Interviewer: How does an antibody grip a surface where glutamates and aspartates crowd around a few greasy side chains? That is the problem posed by this bacterial transcription regulator with a helix-turn-helix domain.

The target sequence is: MQSLNINQTITAWSSIAKNVFVPHTEEEYEYLVNILDSLIDRVGEDETHPLASLMEVIGALIENYENKYIPELL

The starting antibody Fv is: VH: EVQLVESGGGLVKPGGSLRLSCAASGFDFSRDTMSWVRQTPEKRLEWVATISAIGDRTYFPDSVQGRFTISRDNAKNSLYLQMNSLRAEDTAVYYCARGIPYIPRGPFSSWGQGTTVTVSS VL: DIVMTQTPLSLSVTPGQPASISCKSSQSLRPGSRKSLLNWYLQKPGQSPQLLIYLASYRASGVPDRFSGSGSGTDFTLKISRVEAEDVGVYYCLQTFKYPPTFGGGTKVEIK

Structure prediction before any mutation:
Amino acid sequence: MQSLNINQTITAWSSIAKNVFVPHTEEEYEYLVNILDSLIDRVGEDETHPLASLMEVIGALIENYENKYIPELL
Amino acid sequence: EVQLVESGGGLVKPGGSLRLSCAASGFDFSRDTMSWVRQTPEKRLEWVATISAIGDRTYFPDSVQGRFTISRDNAKNSLYLQMNSLRAEDTAVYYCARGIPYIPRGPFSSWGQGTTVTVSS
Amino acid sequence: DIVMTQTPLSLSVTPGQPASISCKSSQSLRPGSRKSLLNWYLQKPGQSPQLLIYLASYRASGVPDRFSGSGSGTDFTLKISRVEAEDVGVYYCLQTFKYPPTFGGGTKVEIK
């Protein structure tokens, strides 16, 4: 386990929250899509890339919005 | 190196059953959606089944719904397709396929070599 | 289901010349502002399909830069800037926008 306390997370959160959030509007969703596109350019398919975990988080947030508000995948 | 190796294909009569297996290596199997895709003798590609990473959700086209079951054993890095009530139109090469990591609604990124299922009297 | 239509059905190309393959979908493959959920595969003789292009225009790992994908919405093109002997096989497009994912019928590419 990394040595981390909640104070370090609290300090960083305001910066992180600008780009990592649960989207509730089409505009917020589109912003996250732009972030995903930028991450694909940098990470591609390299699962060992330092940003792969961020890409996973952004991908999950986008997928959740799509499942809820865009034609159902059935 | 990503490797997907299918097995369990063979000749079976209409109405019969067959269980396919796929052994996965070279990636973290437990984090990825996995799918089965088949190629008919006419060379058409058809999606057959998808299972979520933890196995709690499964998806099928109408053509196989109720007849096929997809499952996985993440401890063994293995994917399975149980095929029941087989029909002549199920004759195909069956491929195990991995989704592309971290991209919602992404493509099948890696495919195995396939295993042949022939359904014939 | 979304119908994927590929043209031409077959293509005979002199080595070193360009090739172009079209894929048309029966409805838009673009969820909002995302890149279109259209992917391209090559199946070489005796092999399983290999991913070439995903999300209309991203090249998969290890794919030569002579392959490029373009298009948006319903009309998509795969281009090979200079065909080589190893590019022979059947090319398929795949949509992953709506359930069920569906493939095009294939385009056979040969060397003449």

Designer: Burying an acid costs it its water, so a binder has to balance polar pairing against nonpolar packing. All structures and binding changes here come from computation, not from the lab. H: and L: mark the antibody's heavy and light chains, each numbered sequentially, and unprefixed residues are the target's. Each variant is built on the reference, the best design so far.

Interviewer: Which way does predicted affinity move with H:P104A + L:S33T + L:F97N?

Designer: Downward. H:P104 lies against G59, I62 and E63 on a target helix, while alanine reaches only E63. L:T33 loses the serine's contact with E30, and L:N97 only grazes L73. Thinner packing is a plausible cause, though the mutations cannot be separated.

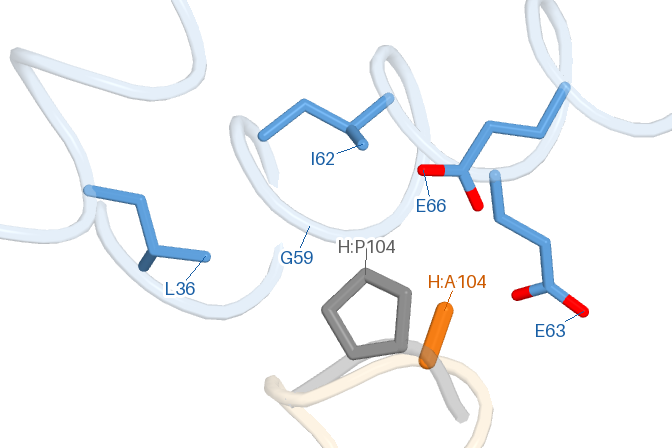
H:P104A near G59, I62 and E63, with the old side chain gray, the new one orange and target residues blue. Dashes in these pictures mark polar contacts in a single prediction; the text follows the consensus of the predictions, so the two can differ.

Interviewer: Is H:Y102W + L:K35R a predicted gain, loss or neutral change?

Designer: A gain, and it becomes the reference. In CDR-H3, the tyrosine touches E47, M55 and E56. Tryptophan keeps these, adds L36, E45 and A52, and hydrogen-bonds to the G44 backbone. L:R35 has less contact with D37 than the lysine does, so the larger ring looks the likelier contributor.

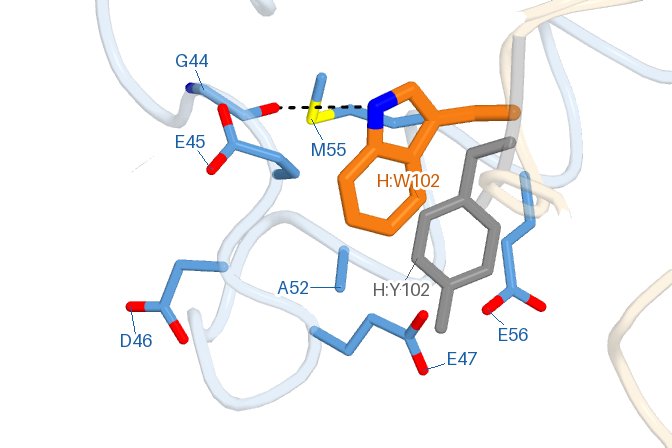
H:Y102W among G44, E45, E47, A52, M55 and E56.

Interviewer: Does modelled binding rise after L:F97L?

Designer: No, it stays about flat. Both side chains in CDR-L3 rest on L73, suggesting that this nonpolar contact needs no aromatic ring. The reference keeps phenylalanine.

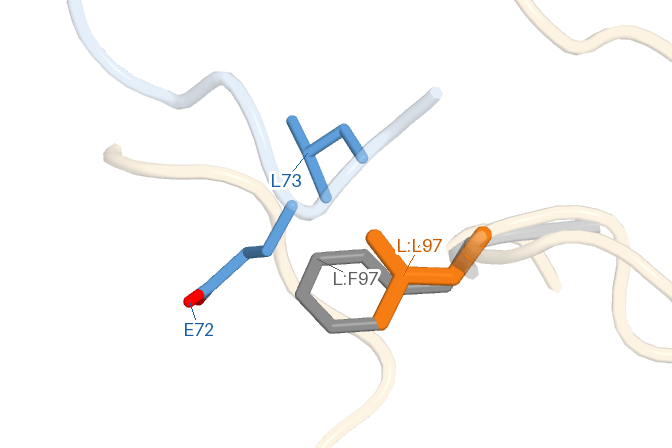
L:F97L beside E72 and L73.

Interviewer: Where does expected affinity go with H:R98H + H:R105F + L:S33P?

Designer: Sharply downward, with no reliable bound structure. In the reference, H:R98 forms a salt bridge with E47, H:R105 touches L73 and L:S33 touches E30. Removing arginines near an acidic surface could hurt, as could restricting CDR-L1 with proline, but the new contacts are unknown.

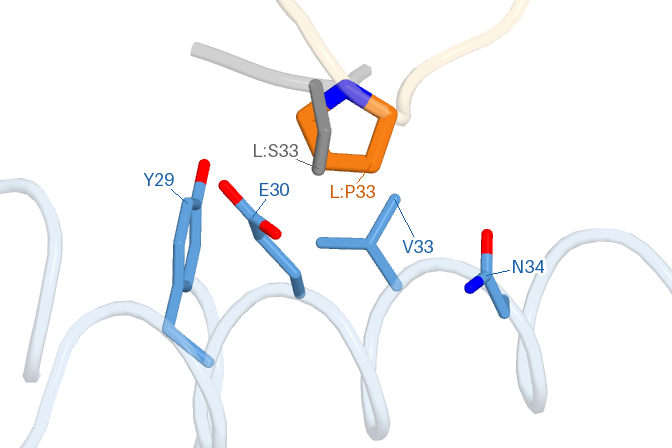
L:S33P near Y29, E30, V33 and N34.

Interviewer: How would you label the prediction for H:R31G + H:P101D + L:F97Y?

Designer: A large loss. Glycine gives up the H:R31 salt bridge to E56, and aspartate puts a negative charge near that same glutamate, where proline packs against it and E47. H:W102 also loses L36 and A52, while L:Y97 still meets L73. Trading attraction for repulsion probably explains much of it.

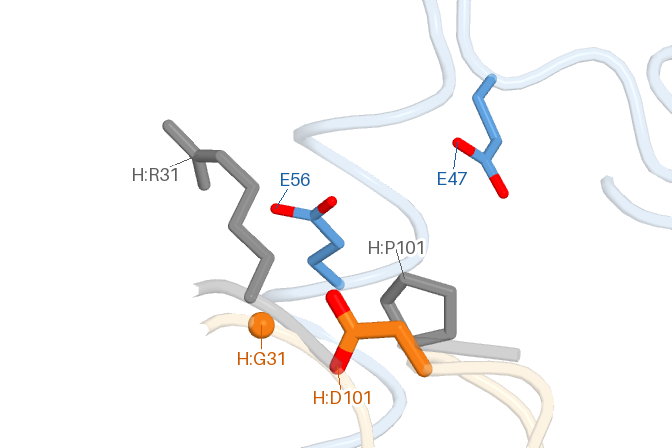
H:P101D and H:R31G with E47 and E56.

Interviewer: Is binding predicted to rise after H:P104S + L:Y54E + L:L55M?

Designer: No, it falls steeply, and the complex cannot be placed with confidence. The variant replaces the proline on G59, I62 and E63, a framework tyrosine that hydrogen-bonds to E45, and a leucine grazing I40. Glutamate facing E45 could be repulsive, but that is only an inference.

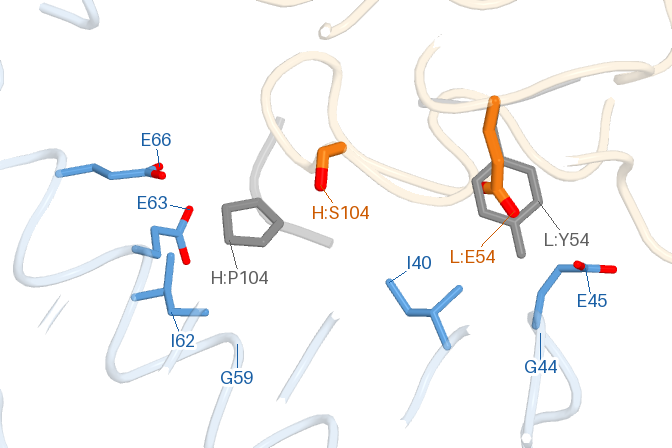
H:P104S and L:Y54E overlaid on the reference pose, with I40, E45, G59, I62 and E63.

Interviewer: In which direction does H:I100E + H:P104N shift computed affinity?

Designer: Far downward, again without a trustworthy pose. H:I100 packs against E45, so glutamate there would bring another acid toward the target's acidic loop. The proline's fit against the helix is also at stake, and either change could be responsible.

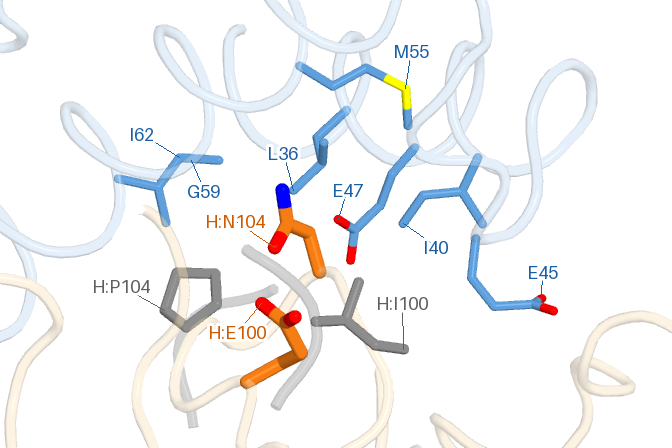
H:P104N and H:I100E overlaid on the reference pose, with E45, E47, G59 and I62.

Interviewer: Gain, loss or neutral for L:S61G, as modelled?

Designer: Neutral. This CDR-L2 position hydrogen-bonds to E45 through its backbone, which glycine does equally well. L:Y54 loses some packing on E45 at no evident cost. Serine stays.

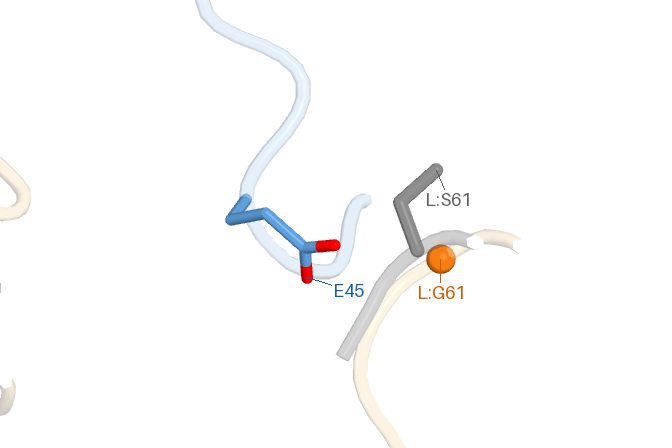
L:S61G beside E45.

Interviewer: Does H:R31K + L:R35K raise predicted binding?

Designer: No, it stays roughly level. H:K31 preserves the salt bridge to E56, and L:K35 packs on D37, which the arginine only brushes. Either positive residue seems to serve. Since restoring L:K35 costs little here, tryptophan probably accounts for the earlier gain. The reference keeps both arginines.

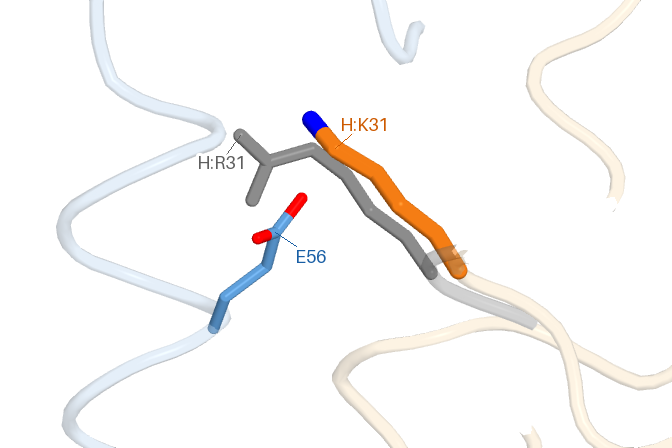
H:R31K facing E56.

Interviewer: Which way does modelled affinity move with L:P31H?

Designer: Upward, giving a new reference. In CDR-L1, the proline touches L73, whereas histidine hydrogen-bonds to E26 and packs on Y29 and I70. Nearby, L:S33 gains hydrogen bonds to E30. A ring that can both pack and donate a hydrogen bond appears to suit this mixed patch.

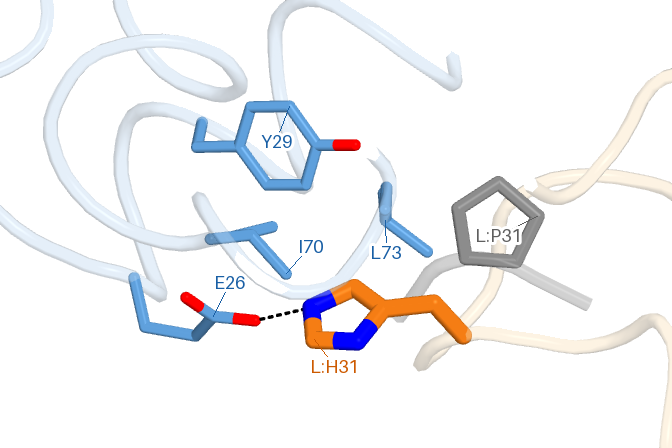
L:P31H among E26, Y29, I70 and L73.

Interviewer: What label does the prediction give L:R34K + L:Y58F?

Designer: A loss. L:R34 packs on V33 and forms a salt bridge with E66, but lysine does neither and only brushes N34 and D37. Phenylalanine keeps I40 while dropping the tyrosine's hydrogen bonds to D41 and the D37 backbone. The bonds from H:W102 to G44 and from L:H31 to E26 also disappear, so the cause could lie in several places.

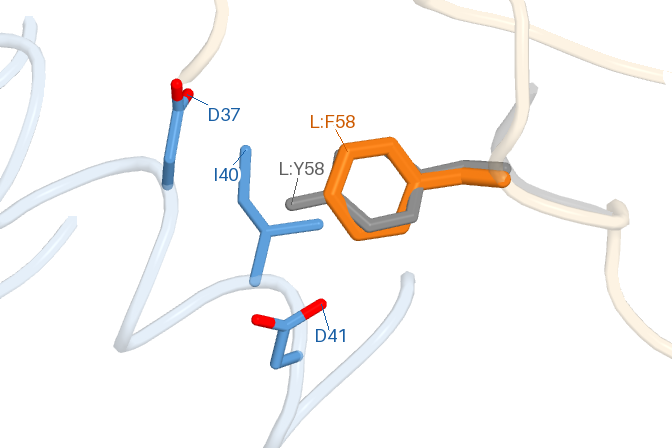
L:Y58F beside D37, I40 and D41.

Interviewer: Is binding expected to rise after L:H31A?

Designer: No, it falls a long way. Alanine makes a backbone hydrogen bond to Y29 but loses the histidine's bond to E26 and its packing on Y29 and I70. H:W102 also lets go of G44, and new contacts elsewhere do not compensate. This single mutation supports the idea that the histidine side chain itself matters.

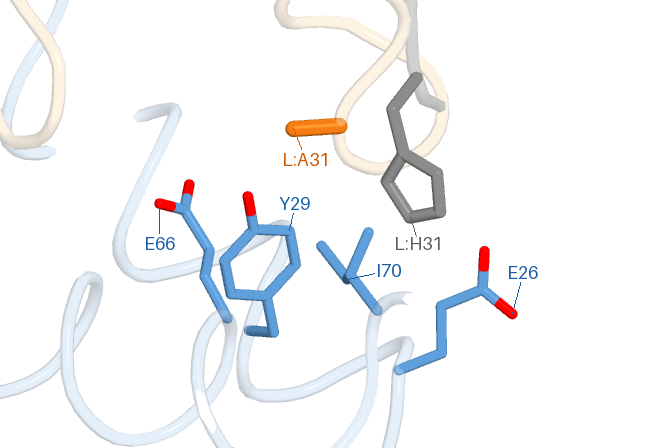
L:H31A with E26, Y29, E66 and I70.

Interviewer: Where does computed affinity go with H:F27Y + H:W102R + L:S61A?

Designer: Downward. Arginine keeps A52, M55 and E56 but loses the tryptophan's contacts with L36, I40 and the loop from G44 to E47. It forms no salt bridge, despite the surrounding acids. H:Y27 loses a marginal contact with E47, and L:A61 keeps the backbone bond to E45. I infer that this pocket favors a broad ring over a charge, though the mutation is not isolated.

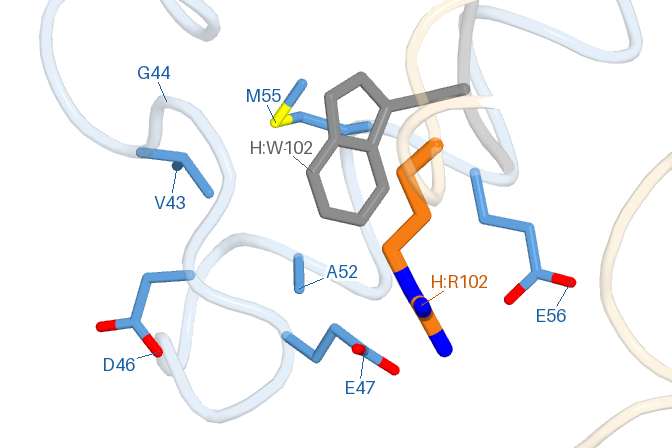
H:W102R among G44, D46, E47, A52, M55 and E56.

Interviewer: Is H:R98P + H:I103Y + L:Y54N modelled as a gain, a loss or neutral?

Designer: A large loss, with no dependable pose. The replaced residues supply the salt bridge to E47, packing on I40 and a hydrogen bond to E45. Proline might also distort the base of CDR-H3, but no single mutation can be blamed.

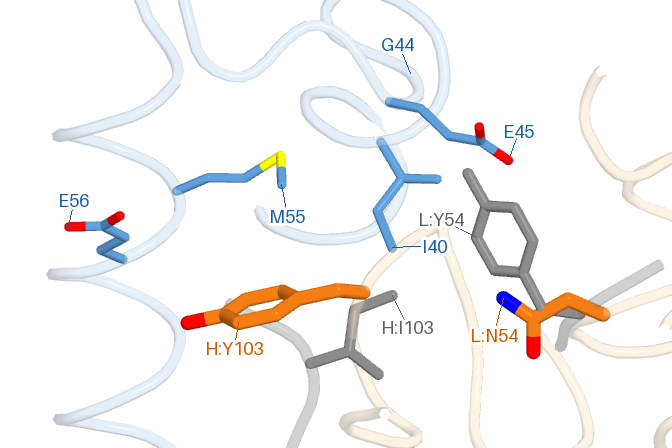
H:I103Y and L:Y54N with I40, G44, E45, M55 and E56.

Interviewer: Does predicted binding rise after H:D32S + L:S33N + L:Y58H?

Designer: Yes, it rises, and this becomes the reference. H:S32 removes a negative charge near E47. L:N33 stays hydrogen-bonded to E30, like the serine, and adds packing on E30 and V33 plus a hydrogen bond to N34. L:H58 keeps I40 but gives up the tyrosine's bonds to D37 and D41, so those seem dispensable here. Less repulsion and a closer CDR-L1 fit may both help.

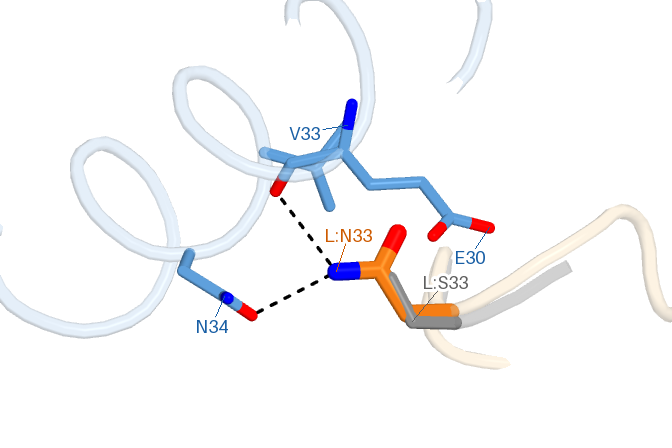
L:S33N beside E30, V33 and N34.

Interviewer: Which direction does expected affinity take with L:R59G?

Designer: Essentially none. Arginine and glycine alike have only a glancing contact with E45, and a positive charge without a close partner seems to add little. The reference is unchanged.

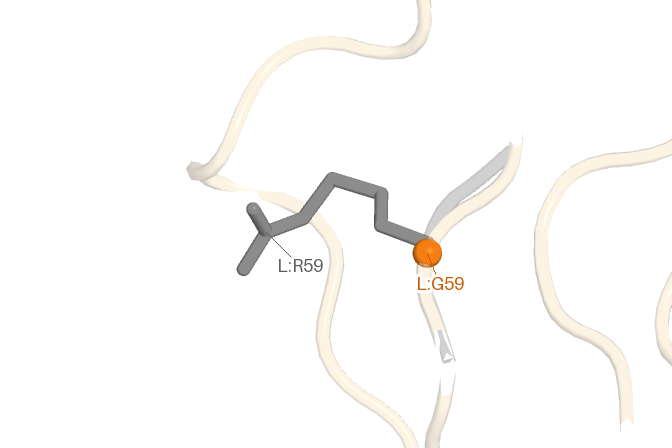
L:R59G, with no target residue near enough to be drawn.

Interviewer: How would you label the computed effect of H:R31Y + L:R35W?

Designer: A large loss. Tyrosine gives up the salt bridge to E56. L:R35 by now pairs with D37 and D41, and tryptophan exchanges those salt bridges for packing on V33, L36 and D37 and a hydrogen bond to D37. H:W102 also loses its bond to G44. The added packing apparently cannot replace the charge pairs.

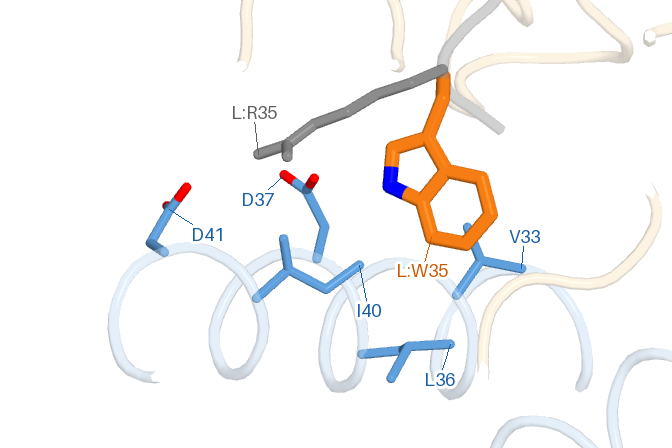
L:R35W among V33, L36, D37, I40 and D41.

Interviewer: Which design comes out best overall?

Designer: The one carrying H:D32S + H:Y102W + L:P31H + L:S33N + L:K35R + L:Y58H. It is predicted to bind far better than the starting antibody, with a confidently modelled interface.

Its sequence is: VH: EVQLVESGGGLVKPGGSLRLSCAASGFDFSRSTMSWVRQTPEKRLEWVATISAIGDRTYFPDSVQGRFTISRDNAKNSLYLQMNSLRAEDTAVYYCARGIPWIPRGPFSSWGQGTTVTVSS VL: DIVMTQTPLSLSVTPGQPASISCKSSQSLRHGNRRSLLNWYLQKPGQSPQLLIYLASHRASGVPDRFSGSGSGTDFTLKISRVEAEDVGVYYCLQTFKYPPTFGGGTKVEIK

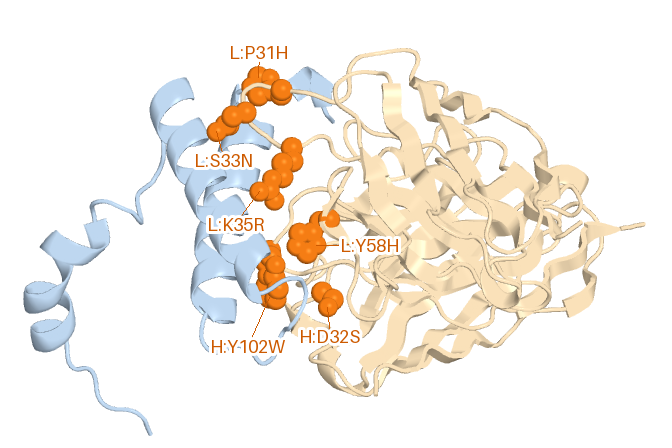
The whole final complex, with the target pale blue, the binder pale orange and side chains that differ from the start as orange spheres.

Interviewer: What does this target want from a binder?

Designer: The predictions favor a packed center surrounded by positive charges that have definite partners. At the center, H:W102 spreads a broad ring between L36, I40, M55 and the acidic loop, while H:P104 fits against G59, I62 and E63. Around them, H:R31 pairs with E56, H:R57 with E63, H:R98 with E47, H:R105 and L:R34 with E66, and L:R35 with D37 and D41. Lysine looks tolerable at H:31 and, in an earlier reference, at L:35, but doubtful at L:34.

CDR-L1 is favored with side chains that both pack and hydrogen-bond: histidine at L:31, which has the clearest single-mutation support, and asparagine at L:33. L:Y54 supplies a hydrogen bond to E45, while L:59, L:61 and L:97 accept some substitution.

The predictions argue against shrinking L:H31. Less certainly, since the evidence comes from combined mutations, they also disfavor replacing H:W102 or H:P104, stripping paired positive charges, and placing acids near E45, E47 or E56.